The target was a HAD domain-containing protein from Rhodoferax sp.

Target sequence: MSPKTLIIFLDFDGVMHPHPCFDANMFTQLPLIEEVLREFPSAEIVISSSWRLDSSFQELKRLLSTDIGQRVIGTTPFYHDPKLDHLQNRPTGYVRQWEIERWMSENSSIEAQWVAVDDYPEWFEPNCPNLLVTSAATGFVENDKQTLRDLIMARLS

Starting nanobody, numbered sequentially along the chain: QVQLQESGGGLVQAGGSLRLSCAASGSIDNIIAMGWYRQAPGKEREFVATIFKKRLTYYADSVKGRFTISRDNAKNTVYLQMNSLKPEDTAVYYCAVLKLLEGDIPQFTQYWGQGTQVTVSS

All structures here, and every gain, loss or lack of change, were computed rather than measured.

## Trial 1

With p.Phe52Trp/p.Phe108Met, predicted affinity decreased sharply. In the binder's CDR2, Trp52 kept the phenylalanine's packing against target Trp51 and also reached Met26. In CDR3, Met108 still met target Ala24, Met26 and Phe27 but lost Leu63. Crowding at 52 or poorer hydrophobic filling at 108 could have been responsible. The starting design remained the running best.

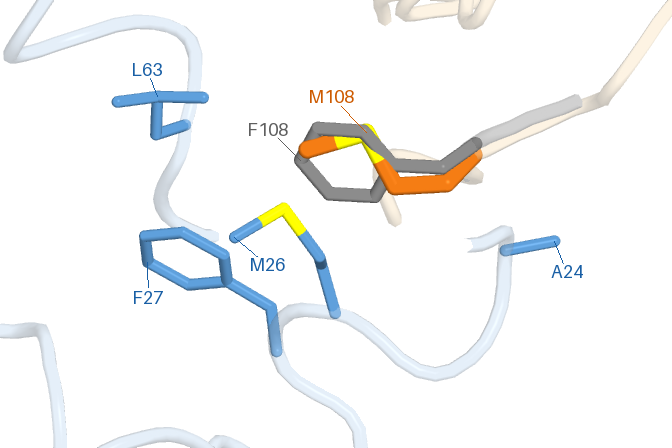
Binder p.Phe108Met beside target Ala24, Met26, Phe27 and Leu63, with the old side chain gray, the new one orange and target residues blue. The close-ups each come from a single predicted structure, whose polar contacts are dashed; the text goes by what most predictions agree on, which may be fewer bonds.

## Trial 2

The pair p.Ile28Thr/p.Ile105Glu left computed binding about level and was not kept. Binder position 28, in CDR1, had no stable target contact with either residue, and CDR3 position 105 only grazed target Ser65. Both probably lay exposed enough to accept polar side chains.

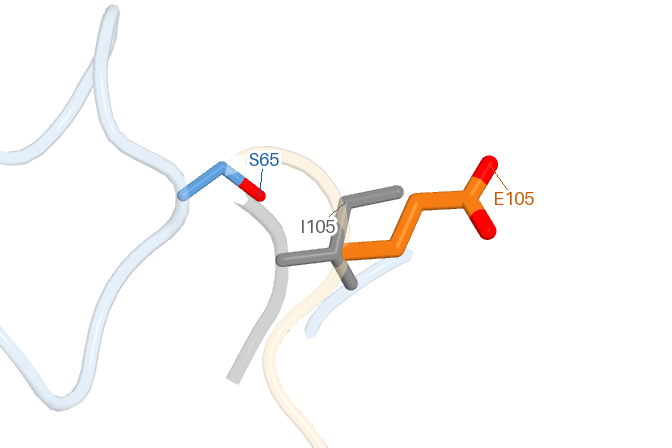
Binder p.Ile105Glu near target Ser65.

## Trial 3

The calculation favored p.Phe52Leu/p.Ile105Val, which became the running best. Binder Leu52 rested against target Trp51 as phenylalanine had, and Val105 still only brushed Ser65. Leucine may have fitted beside the indole ring more comfortably, but the unchanged contacts did not explain the gain or assign it to either mutation.

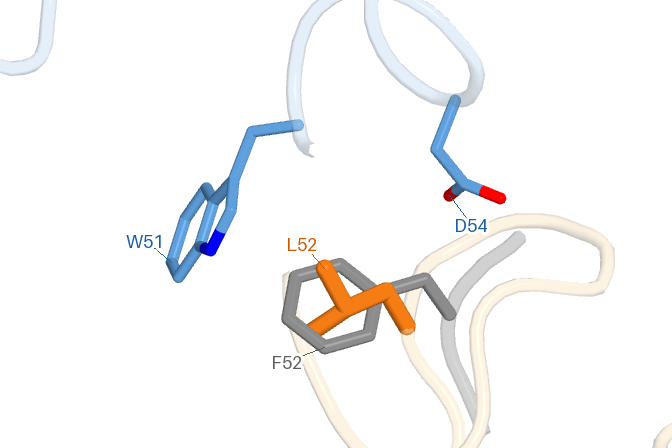
Binder p.Phe52Leu with target Trp51 and Asp54.

## Trial 4

Computed binding went down with p.Phe108Ile/p.Gln110Ile, and the pair was dropped. Binder Ile108 retained target Met26 and Phe27 but lost Ala24 and Leu63. Nearby in CDR3, Gln110 had lain against target Asp23 and hydrogen-bonded to the Ala24 backbone, whereas isoleucine, with no polar group, scarcely reached either. Binder Pro106 also lost target Leu30 and Leu63, suggesting a looser loop.

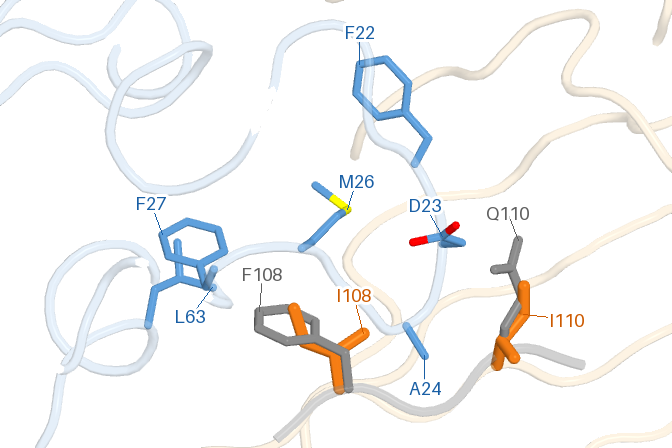
Binder p.Phe108Ile/p.Gln110Ile with target Phe22, Asp23, Ala24, Met26, Phe27 and Leu63.

## Trial 5

The design carrying p.Lys53Tyr/p.Leu100Tyr ranked lower than the running best and was set aside. In CDR2, Tyr53 exchanged the lysine's salt bridge to target Glu59 and backbone hydrogen bond to Asp54 for packing on Trp51, Asp54 and Ser55. In CDR3, Tyr100 leaned on target Arg62 as leucine had. The lost polar bonds or the extra bulk at 100 might have been the cost.

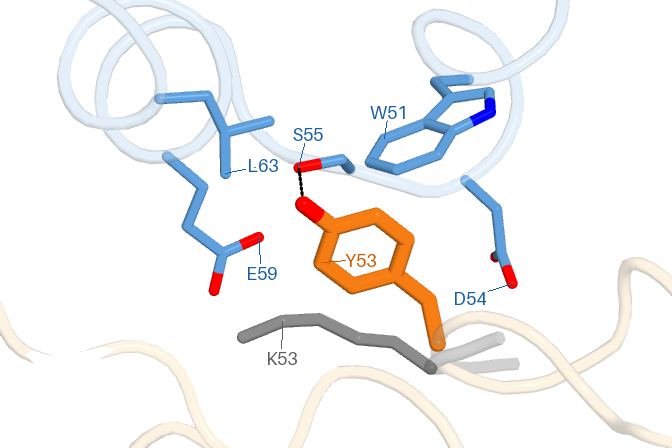
Binder p.Lys53Tyr with target Trp51, Asp54, Ser55, Glu59 and Leu63.

## Trial 6

The mutations p.Leu56Pro/p.Gly103Pro were expected to reduce affinity greatly and were discarded. CDR2 Leu56 had nestled against target Ser50, Trp51 and Asp54, with a backbone hydrogen bond to Asp54. Proline, which lacks an amide hydrogen, held none of these contacts, and binder Tyr58 lost target Asp13 and His19. CDR3 Pro103 met target Arg62 where glycine had skimmed Thr66. Either rigid ring could have distorted its loop.

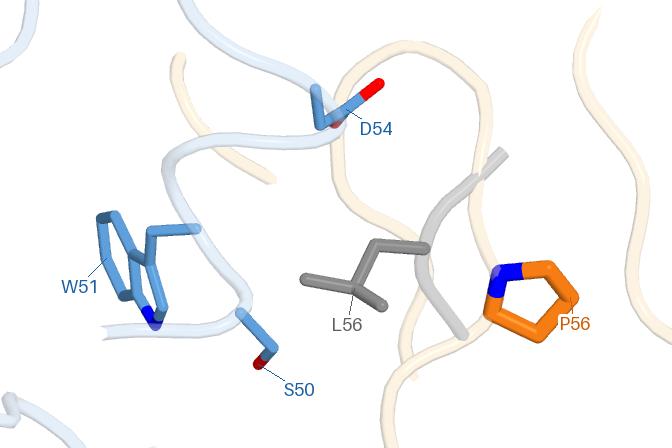
Binder p.Leu56Pro with target Ser50, Trp51 and Asp54.

## Trial 7

Predicted affinity decreased steeply with p.Lys53Trp/p.Gln110His, leaving the running best unchanged. Binder Trp53 hydrogen-bonded to target Ser55 and lay against Glu59, but gave up the salt bridge and the backbone bond to Asp54. His110 preserved the glutamine's contacts with target Asp23 and Ala24. This pointed toward the bulky tryptophan, although its effect was not isolated.

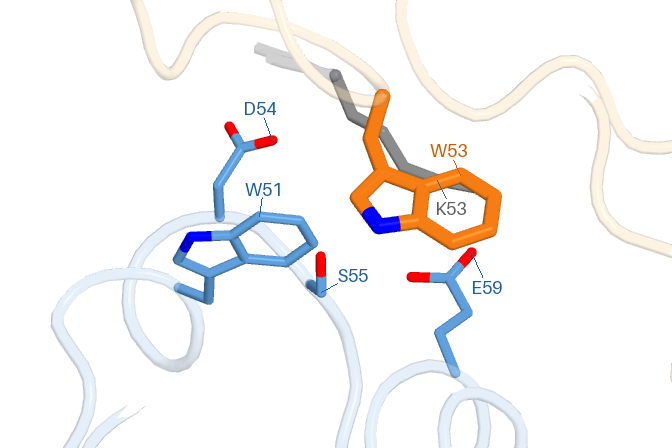
Binder p.Lys53Trp with target Trp51, Asp54, Ser55 and Glu59.

## Trial 8

The calculation disfavored p.Leu100Ile/p.Asp104Val, so neither was retained. Binder Ile100 packed against target Leu63 instead of Arg62. CDR3 Val104 kept the aspartate's main-chain hydrogen bond with target Thr66 and added one to Ser65. The contacts offered no clear explanation, though both β-branched residues may have constrained the loop.

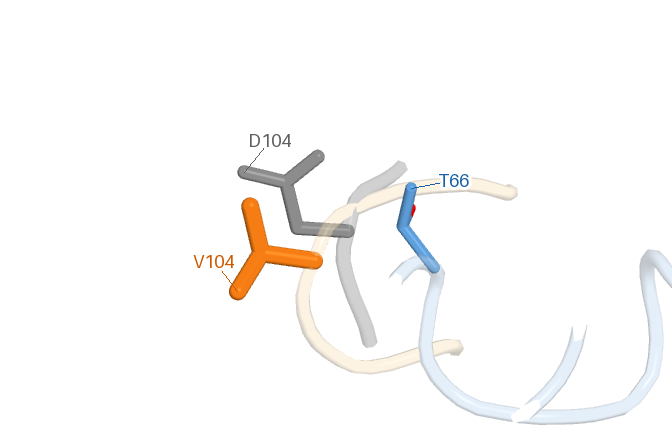
Binder p.Asp104Val beside target Thr66.

## Trial 9

Computed binding went up with p.Ala33Thr/p.Lys54Asp, giving a new running best. CDR1 Thr33 lightly touched target Phe22 and Met26, where alanine had made no lasting contact. In CDR2, the binder's Asp54 kept the lysine's backbone hydrogen bond to the target's Asp54. A main-chain bond can survive a charge reversal, but the reason for the gain was unclear.

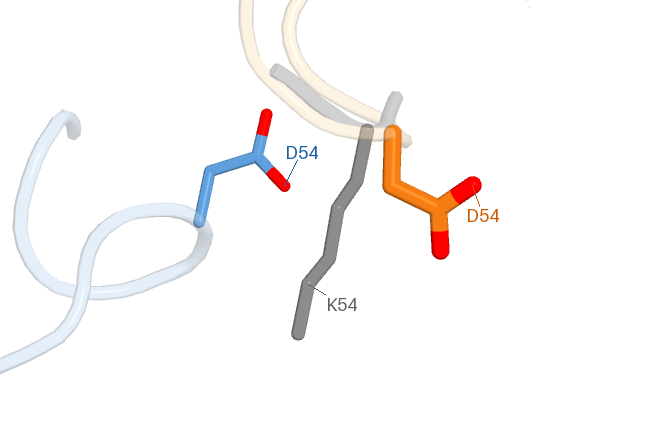
Binder p.Lys54Asp beside target Asp54.

## Trial 10

Next came p.Asp54Arg/p.Thr57Ala, which increased predicted affinity and was carried forward. Binder Arg54 retained the backbone bond to target Asp54, added packing and a hydrogen bond to that residue's main chain, and formed a salt bridge with Glu59. Binder Leu52 also reached target Asp54, while position 57 stayed clear of the target. Arginine's long, cationic side chain plausibly suited this acidic patch, though the alanine might have contributed.

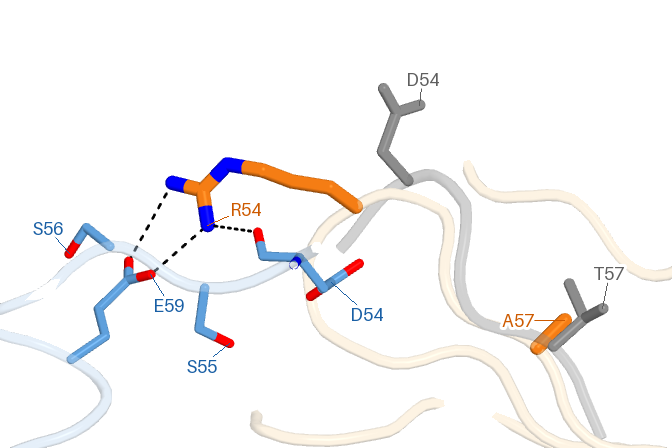
Binder p.Asp54Arg/p.Thr57Ala with target Asp54, Ser55, Ser56 and Glu59.

## Trial 11

With p.Leu52Tyr/p.Pro106Asn, the design ranked far lower and was not kept. Binder Tyr52 held target Trp51 but traded Asp54 for Met26. CDR3 Pro106 had sat against target Leu30, Leu63, Leu64 and Ser65; asparagine replaced that packing with hydrogen bonds to the Arg62 and Leu64 backbones. These were probably poor compensation on a leucine-rich surface, and a large ring at 52 may again have hurt.

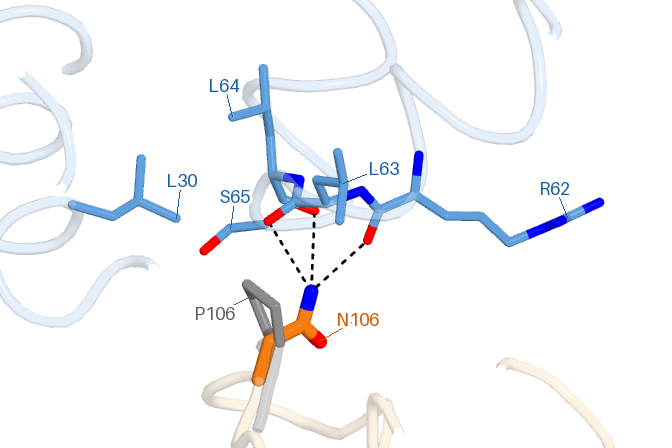
Binder p.Pro106Asn with target Leu30, Arg62, Leu63, Leu64 and Ser65.

## Trial 12

Predicted affinity was essentially unchanged by p.Lys53His/p.Tyr58Phe, and the running best stood. Binder His53 lost the salt bridge to target Glu59 but kept the backbone bond to Asp54 and hydrogen-bonded to Ser55. CDR2 Phe58 lost the tyrosine's hydrogen bonds to target Asp13 and Trp51 while still resting on His19 and Phe22. Unless the mutations offset each other, both the charge and the hydroxyl were dispensable here.

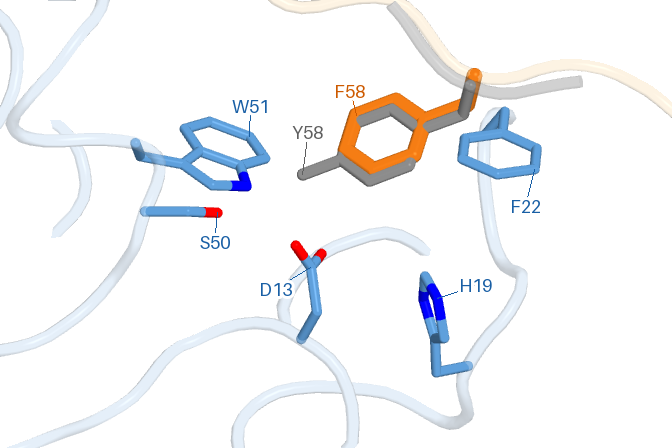
Binder p.Tyr58Phe with target Asp13, His19, Phe22, Ser50 and Trp51.

## Trial 13

The combination p.Arg54Phe/p.Val105Gln was expected to reduce affinity and went no further. Binder Phe54 kept its backbone bond and packing with target Asp54, but lost the arginine's additional hydrogen bond and its Glu59 salt bridge. Gln105, like valine, hardly met target Ser65. Since position 105 had earlier accepted glutamate, losing arginine seemed the likelier cause.

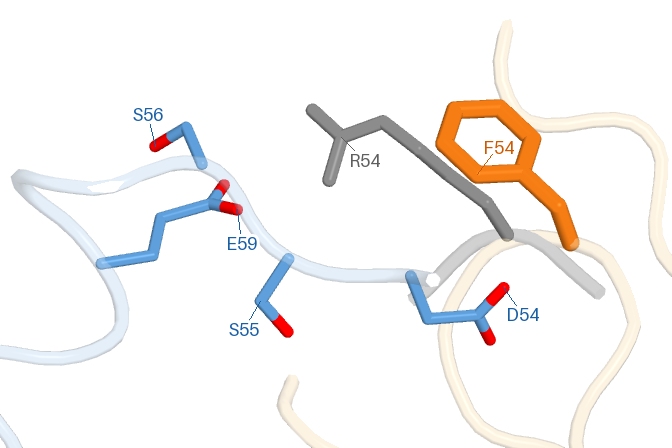
Binder p.Arg54Phe with target Asp54, Ser55, Ser56 and Glu59.

## Trial 14

Computed binding went down sharply with p.Leu52Gly/p.Asp104Leu, which was rejected. Lacking a side chain, binder Gly52 lost target Trp51 and only grazed Asp54. Binder Arg54 also lost its salt bridge to target Glu59, and Leu56 came off Trp51. Leu104 kept the main-chain pairing with target Thr66 and gained a bond to Ser65, but lacked the aspartate's side-chain hydrogen bond.

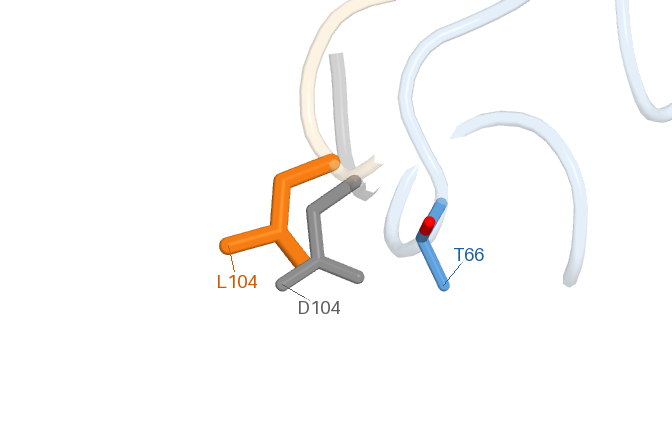
Binder p.Asp104Leu beside target Thr66.

## Trial 15

The calculation strongly disfavored p.Leu52Gly/p.Thr109Glu, and the running best stayed. Binder Gly52 again lost target Trp51, and the bonds from binder Arg54 to target Glu59 and from binder Arg55 to the target's Leu53 backbone disappeared, as in trial 14. CDR3 position 109 made no persistent contact before or after. The repeated pattern suggested that Leu52 supported the shape of CDR2 as well as packing on the target.

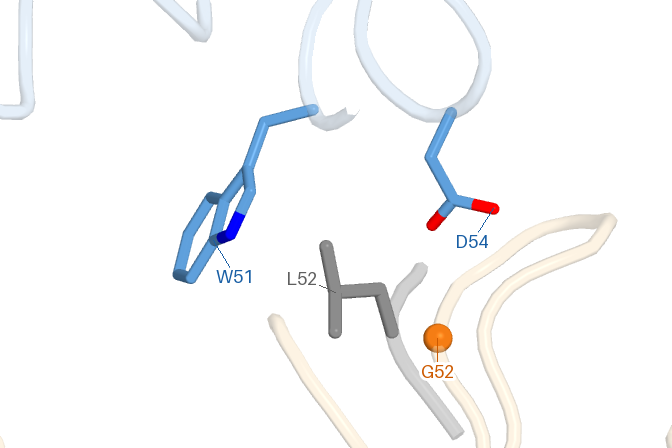
Binder p.Leu52Gly with target Trp51 and Asp54.

## Trial 16

The design with p.Thr50Val/p.Lys53Tyr ranked about level with the running best and did not replace it. CDR2 Val50 met target Phe22 just as the similarly shaped threonine had. Binder Tyr53 lost the salt bridge and packed on target Ser55 and Glu59, but unlike in trial 5 it kept the backbone bond to Asp54. That bond may have mattered more than the charge, although both the accompanying mutation and the background differed.

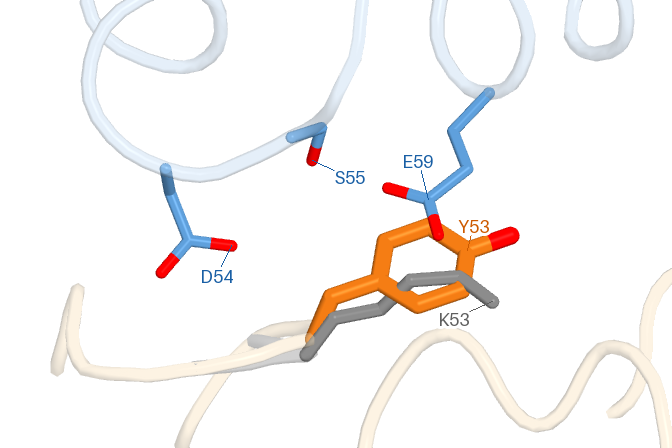
Binder p.Lys53Tyr with target Asp54, Ser55 and Glu59.

## Final design and target preferences

The best design overall came from trial 10 and carried p.Ala33Thr/p.Phe52Leu/p.Lys54Arg/p.Thr57Ala/p.Ile105Val. It ranked far higher than the start, and its interface was predicted with confidence.

Final sequence: QVQLQESGGGLVQAGGSLRLSCAASGSIDNIITMGWYRQAPGKEREFVATILKRRLAYYADSVKGRFTISRDNAKNTVYLQMNSLKPEDTAVYYCAVLKLLEGDVPQFTQYWGQGTQVTVSS

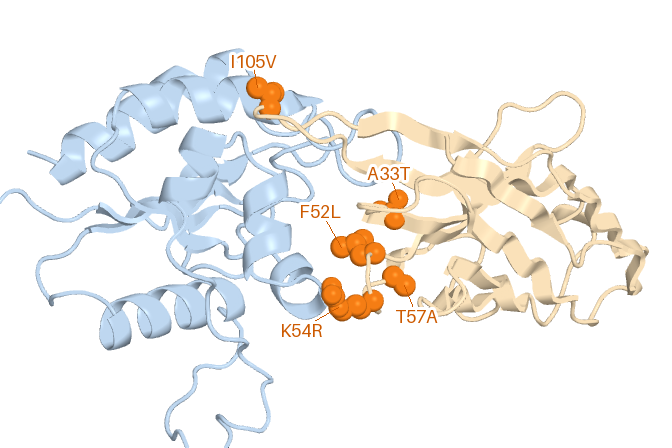
The final complex, with the target pale blue, the binder pale orange and side chains that differ from the start as orange spheres.

Mutations were always paired, so preferences at single positions were inferred. In CDR2, the predictions favored a backbone at binder positions 53 to 56 that hydrogen-bonded to target Asp54, with leucines at 52 and 56 against target Trp51 and arginine at 54 reaching target Glu59. Position 53 tolerated histidine or tyrosine when its backbone bond survived. An aromatic ring at binder 58, with Phe47 and Thr50, covered target Phe22.

In CDR3, the predictions favored keeping nonpolar Pro106 and Phe108 on the surface formed by target Met26, Phe27, Leu30, Leu63 and Leu64, with binder Leu98 and Leu100 alongside. Polar Asp104 and Gln110 supplied hydrogen bonds to target Thr66 and Ala24, while binder positions 28 and 105 appeared permissive.

The substitutions to avoid, judging by the disfavored designs, were glycine or large aromatics at binder 52, tryptophan at 53, proline at 56 or 103, aliphatic residues at 104, a polar residue at 106, and smaller side chains in place of the ring at 108.